# Design review: a nanobody against a SiaC family regulatory phosphoprotein domain-containing protein

Target, from Salinivirgaceae: MKPLTIKATRQSPEIYLDAEDGIMKFTGKSRPEDALLFYEPVITWIKQYANNPQPQTKVVFNLEYFNSSTTKVFKSFFECLCQIKEQAKALIIEWHYHEDDEDMQDVGEELASLYGLPFTFIAYNS

Starting nanobody, numbered sequentially along the chain: QVQLVETGGGLVQPGGSLRLSCTASGFKRRIRLMTWYRQAPGKQRELVAVIVPRLDMTNYTDSVRGRFTISRDNTKNMVYLQMNSLKPEDTAVYYCNVNKIDSWGQGTQVTVSS

In silico complex, binder last:
């Protein structure tokens, strides 16, 4: 599969998806005007990857902010992560949050519980 | 002191419907997570459905997806489970929980039998 790279903007995150290395990274802010349109290629990519995942997949969420429309799109993404977990492949999910942002930490815990996914919570202070 | 009370169980024929209700009382903190579990005889308690109010998101175990619907009443700290197209394998005692607390109600028996 071809890697997918999306450059960050003020309204959308930097995204790096690499099937060969089994790596998915989301960094920045997510409030695109049309979340379905923005994330369509990302969701298509991840669905294809989840059919034949690497022995280890690492997913890094380093989002300073995301809106409710992004959360709706992320349903499909988290379902694909559950599919990878069900294939008995190693899955490492990092949820980065600013140490002062209790709401972002709480949202990560809620998503992990909602999907039964193994999140590692990583606080930062910069 | 938190109390969880499940109601609405009963005996139904295959293909029937039931609506379970759960009242959570004595809760000091905001409810962030509401769940339904079930336990069949001789089996471990299993997750059935979950709702996260902040995100307005739900999830279900595969065996009930499309047949069961979890919902809540924001004003009354109540959670519901609408169970449609019931099958004999849905026979179990159903329990609710909130915020994954370490206490349980008595549950409500659901029996699906022809």
């Amino acid at each position: 599969m071809k890697p997918l790279t999306i450059k960050a903007t003020r309204q959308s995150p930097e995204i790096y998806l690499d099937a060969e290395d089994g790596i998915m990274k989301f960094t920045g802010k997510s409030r695109p005007e049309d979340a379905l349109l923005f994330y369509e290629p990302v969701i298509t990519w991840i669905k294809q990857y989840a059919n034949n995942p690497q022995p280890q997949t690492k997913v890094v969420f380093n989002l300073e902010y995301f809106n409710s429309s992004t959360t709706k799109v992320f349903k499909s993404f988290f379902e694909c992560l559950c599919q990878i977990k069900e294939q008995a492949k190693a899955l490492i999910i990092e949820w980065h949050y600013h140490e002062d942002d209790e709401d972002m930490q709480d949202v990560g815990e809620e998503l992990a519980s909602l999907y039964g996914l193994p999140f590692t919570f990583i606080a930062y202070n910069s | 002191q938190v109390q969880l009370v499940e109601t609405g169980g009963g005996l139904v024929q295959p293909g029937g419907s039931l609506r379970l209700s759960c009242t959570a009382s004595g809760f000091k903190r905001r409810i962030r997570l509401m769940t339904w579990y079930r336990q069949a005889p001789g089996k471990q308690r299993e997750l059935v459905a979950v709702i996260v109010p902040r995100l307005d998101m739900t999830n279900y175990t595969d065996s009930v997806r499309g047949r069961f619907t979890i919902s809540r009443d924001n004003t009354k700290n109540m959670v519901y489970l609408q169970m449609n197209s019931l099958k004999p394998e849905d026979t179990a005692v159903y329990y609710c929980n909130v915020n994954k607390i370490d206490s349980w109600g008595q549950g409500t028996q659901v029996t699906v039998s022809s």

All structures and effects on binding here are a model's best estimates, not measurements.

## M57E

The predicted binding outlook for M57E was neutral. In the binder's CDR2, M57 had rested against target K75, L114 and Y115. Glutamate stayed against L114 and formed a salt bridge with K75, but gave up Y115, while binder R54 lost its bridge to target D106. Gains and losses may have cancelled, and the starting design remained the baseline.

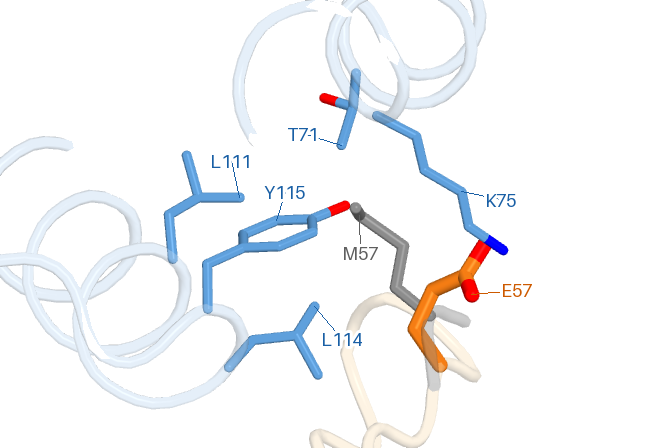
M57E beside target K75, L114 and Y115, with the old side chain gray, the new one orange and target residues blue. Only one of the repeated predictions is pictured each time, with dashes for its possible hydrogen bonds; a bond that most other predictions lack is treated as absent in the text.

## R54Y and M57N

Together, the CDR2 swaps R54Y and M57N sharply reduced predicted binding. The candidate could not be placed reliably on the target. Binder R54 had formed salt bridges with target D103, D106 and E110, hydrogen-bonded to the D103 backbone and leaned on V107 and E110. Losing its charge was a plausible cause, though M57N could also have contributed.

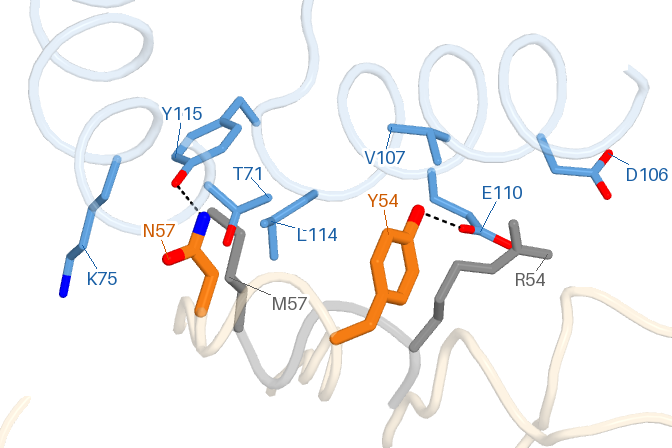
R54Y and M57N with target K75, D106, E110 and Y115.

## N59Y

After N59Y, predicted affinity was lower. Binder N59, in CDR2, had hydrogen-bonded to the backbone of target L114 and lain against L114 and Y115. Tyrosine met L111 and L114 and hydrogen-bonded to Y115, but in a different binding pose. The new contacts apparently did not make up for the shift and the lost backbone bond.

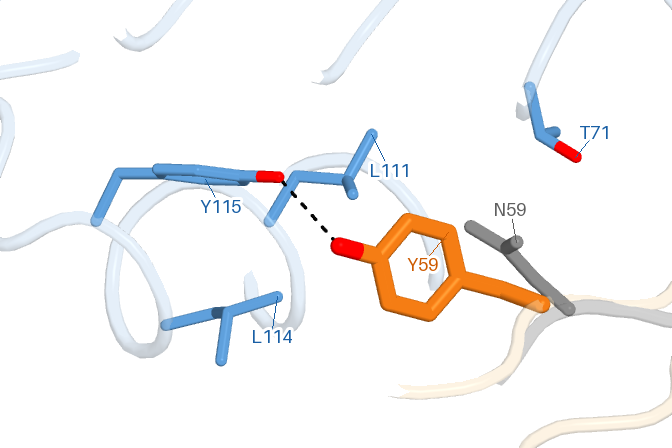
N59Y near target L111, L114 and Y115, with the old binder laid onto the new pose.

## N59W

For N59W, the computed outlook was strongly negative. The model found no dependable binding arrangement. Taken with tyrosine, this suggested that a large ring was a poor substitute for the small amide that reached the backbone of target L114.

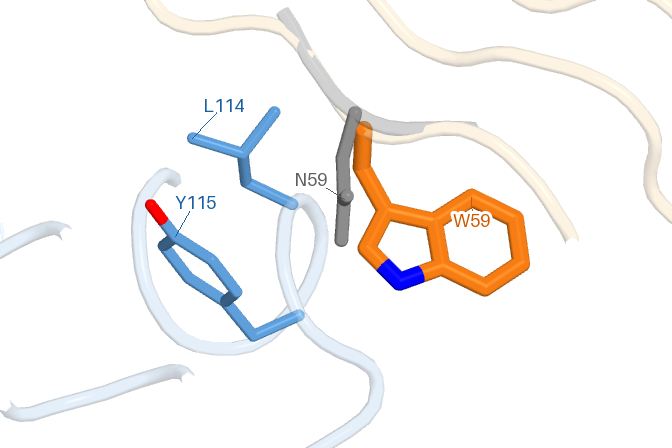
N59W near target L114 and Y115, with the variant laid onto the earlier design's pose.

## V52L

V52L cut predicted binding severely. Binder V52, in CDR2, had nestled against target E110 and L114, whereas the leucine candidate had no trustworthy placement. Leucine is just as hydrophobic but longer and differently branched, so the problem was probably shape.

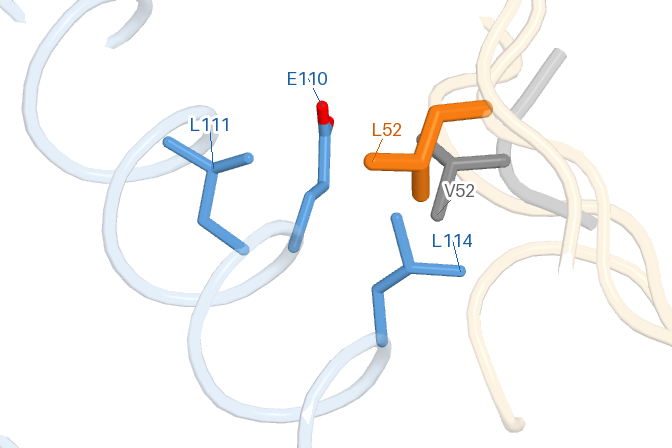
V52L beside target E110, L111 and L114.

## V50I

With V50I, modelled affinity was higher. In CDR2, valine had reached only target L114; isoleucine touched S113 as well. Its extra carbon probably filled spare room against the helix while preserving valine's branching near the backbone. This candidate became the baseline.

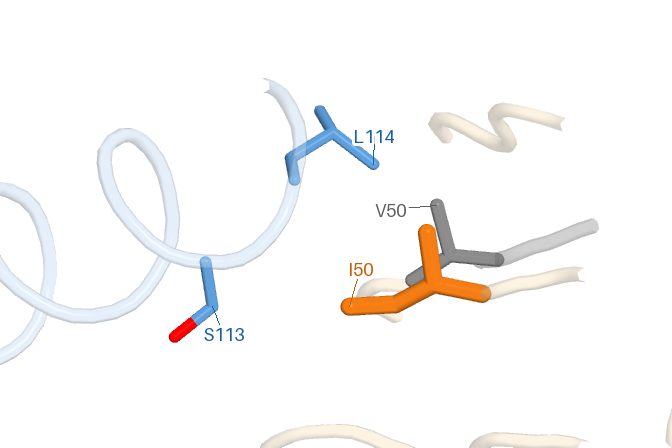
V50I beside target S113 and L114.

## R54L

The predicted outlook for R54L was very poor. Arginine's salt bridges to target D103, D106 and E110 disappeared, and leucine made no lasting contact with the target. Binder M57 picked up target T71 and L111, evidently too little to compensate. As a lone swap, this pointed to the value of a long, positive side chain facing the acidic patch.

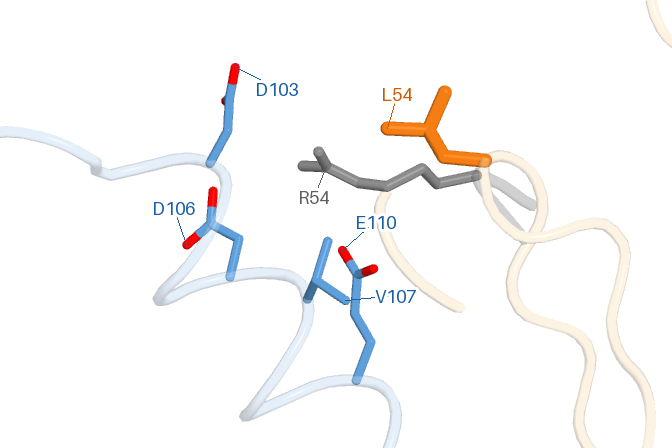
R54L with target D103, D106, V107 and E110.

## R32D and R54L

Combining R32D with R54L greatly weakened predicted binding. Binder R32, in CDR1, had formed salt bridges with target D106, E109 and E110. With both arginines gone, no credible complex emerged. Aspartate would be expected to repel these acids, but R54L was already very damaging alone, so the share due to R32D was unclear.

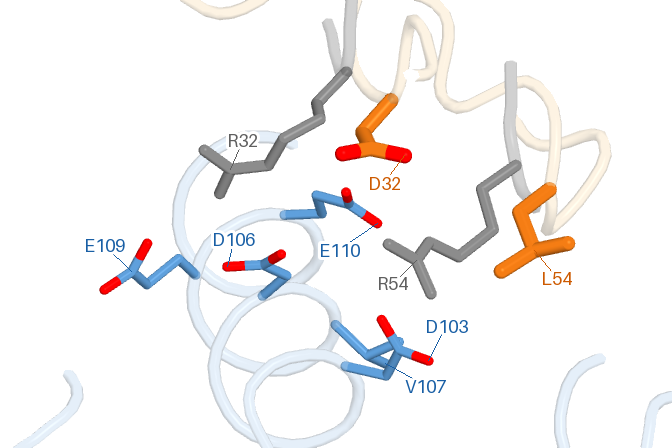
R32D and R54L with target D103, D106, E109 and E110.

## M57G

After M57G, predicted affinity rose. Methionine's contacts with target K75, L114 and Y115 gave way to a glancing touch on L114. Nearby, binder L55 gained contact with target E110 and L114, although binder R54 lost its D106 bridge and its close fit against E110. Removing the side chain may have let the loop seat L55 better. The swap joined V50I in the baseline.

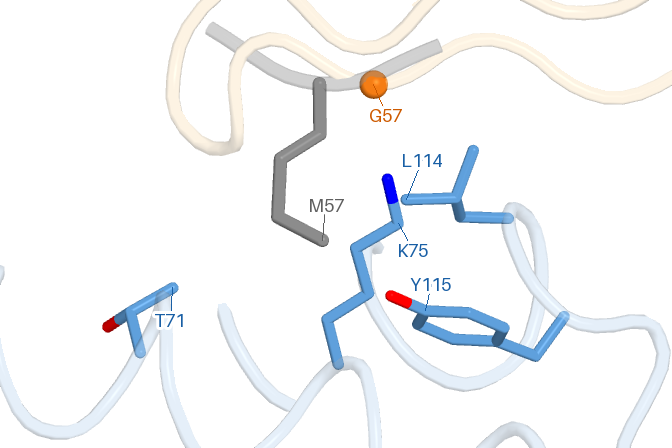
M57G near target K75, L114 and Y115.

## I50Y

The modelled outlook for I50Y was strongly unfavorable. Isoleucine had fitted against target S113 and L114, but with tyrosine the binder's position became uncertain. The space that accepted one extra carbon was probably too small for an aromatic ring.

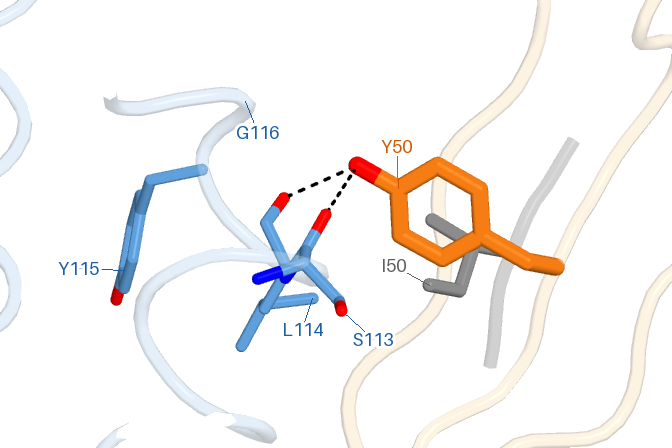
I50Y near target S113, L114 and Y115.

## R32N and R54A

R32N and R54A together reduced predicted binding by a wide margin. Asparagine still lay against target E110 and alanine only grazed it, leaving neither position with a salt bridge. Binder L33 gained contact with target S113. Even with no negative charge introduced, stripping the arginines appeared costly, though the effects of the two swaps could not be separated.

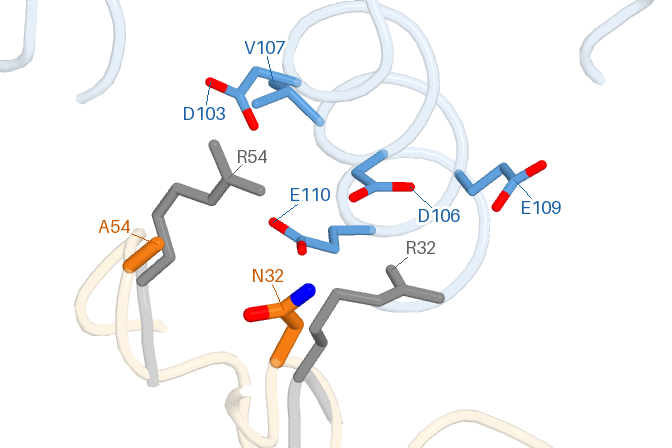
R32N and R54A with target D103, D106, E109 and E110.

## G57N

With G57N, computed affinity fell. Asparagine rested on target L114 and hydrogen-bonded to Y115, and binder R54 regained its fit against target E110. However, binder L55 lost L114. Like methionine, asparagine may have kept L55 from settling there, which would explain why more contact at position 57 did not help.

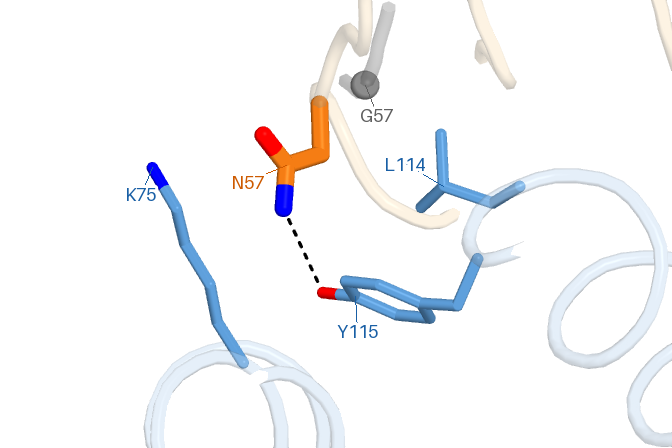
G57N near target K75, L114 and Y115.

## L55P

For L55P, the predicted outlook was heavily negative. Binder L55, in CDR2, had sat among target T71, E110, L111 and L114; the proline candidate yielded no convincing pose. Proline shortens the hydrophobic reach and constrains the backbone, and either could have disrupted the fit.

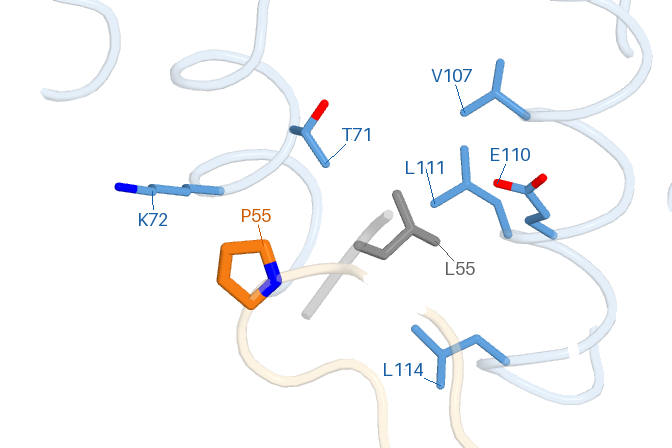
L55P near target T71, E110, L111 and L114, with the variant laid onto the earlier design's pose.

## K100Q

K100Q left predicted binding essentially as it was. Lysine at this CDR3 position had hydrogen-bonded to target S113, and glutamine did the same, suggesting that the positive charge was dispensable. The baseline retained lysine.

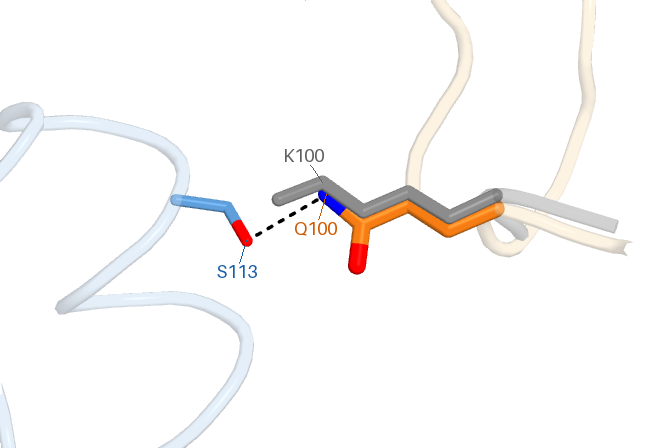
K100Q beside target S113.

## V52I

After V52I, expected affinity was lower. Isoleucine touched the same target residues as valine, E110 and L114, so the contacts did not explain the drop. Alongside the leucine result, it hinted that even one added carbon was too much here.

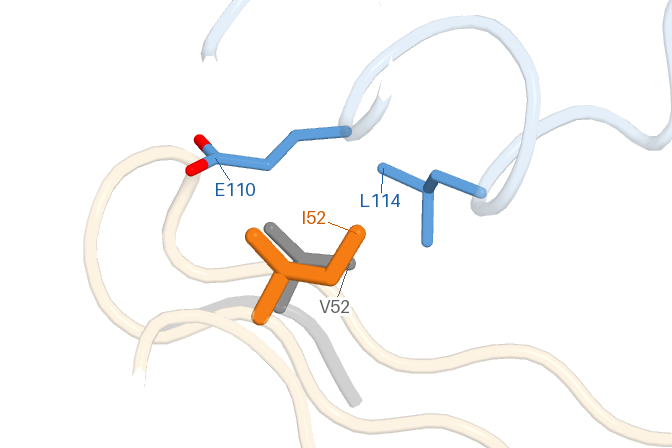
V52I beside target E110 and L114.

## L33I and K100N

The predicted outlook for L33I with K100N was positive. In CDR1, L33 had only brushed target E110 and S113, while isoleucine fitted against both and E109. In CDR3, asparagine preserved lysine's hydrogen bond to target S113 and added one to E109. Either swap or both could have supplied the gain, and both entered the baseline.

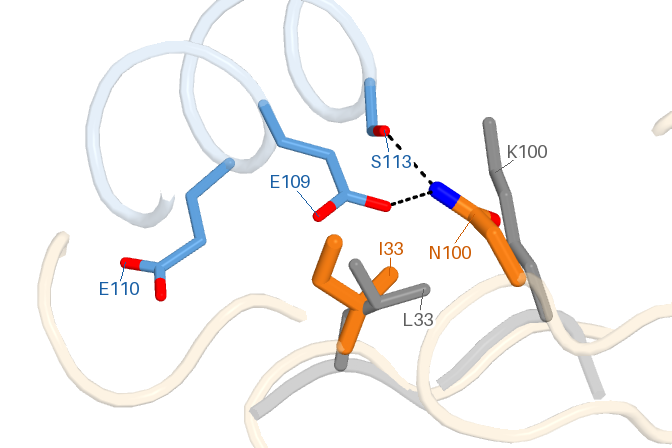
L33I and K100N with target E109, E110 and S113.

## V52Y

V52Y lowered predicted binding drastically. Tyrosine kept valine's contacts with target E110 and L114 and added contact and a hydrogen bond with S113, while binder R30 gained a salt bridge to target D103. But binder R32 lost its bond to the target's D106 backbone and its E109 bridge, and binder I33 lost E109 too. The ring probably pushed CDR1 out of position, consistent with little spare room at position 52.

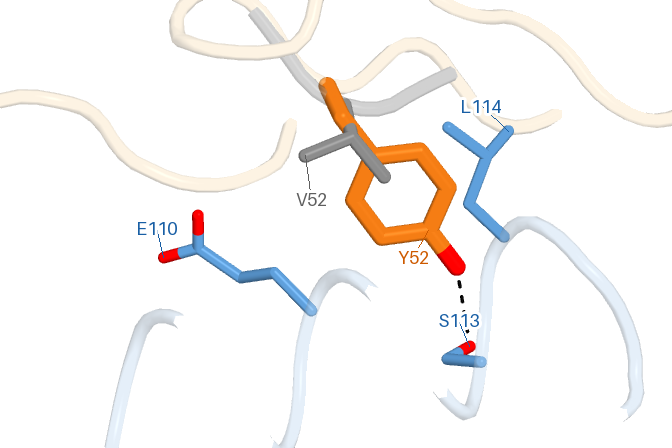
V52Y beside target E110, S113 and L114.

## The resulting design

The best design carried L33I, V50I, M57G and K100N. Its interface was modelled with confidence, and its predicted binding was far better than at the start.

Final nanobody: QVQLVETGGGLVQPGGSLRLSCTASGFKRRIRIMTWYRQAPGKQRELVAIIVPRLDGTNYTDSVRGRFTISRDNTKNMVYLQMNSLKPEDTAVYYCNVNNIDSWGQGTQVTVSS

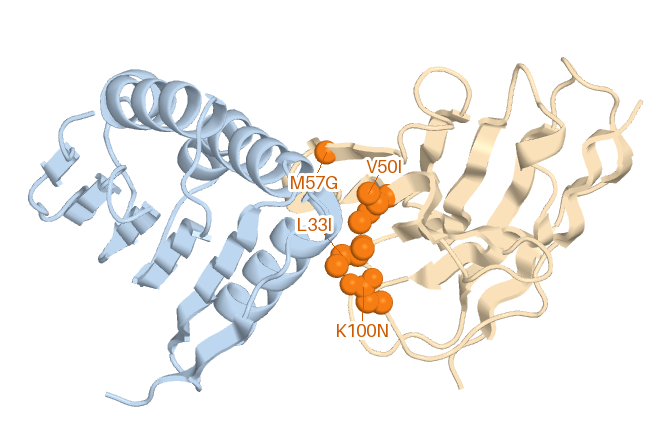
The final complex, with the target pale blue, the binder pale orange and side chains that differ from the start as orange spheres.

## What the target wants from a binder

The predictions favored long, positive side chains facing the target's acidic helical patch of D103, D106, E109 and E110. Binder R54 had the clearest support. R32 bridged the same patch but was never swapped alone, and R29 reached target D106 in the final model.

Around target L111, S113 and L114, they favored closely sized aliphatic residues on the binder: isoleucine at 50, valine at 52 and leucine at 55. Glycine did best at 57, perhaps by making room for L55. Binder N59 supplied a hydrogen bond to the target's L114 backbone, while I33 and N100, supported only as a pair, engaged target E109 and S113.

The changes to avoid, by these predictions, were loss of the arginine at binder position 54, aromatic rings at 50, 52 or 59, even modest enlargement at 52, proline at 55, and asparagine in place of glycine at 57. Added contacts were a poor guide when they came at the expense of the pose or of neighboring residues.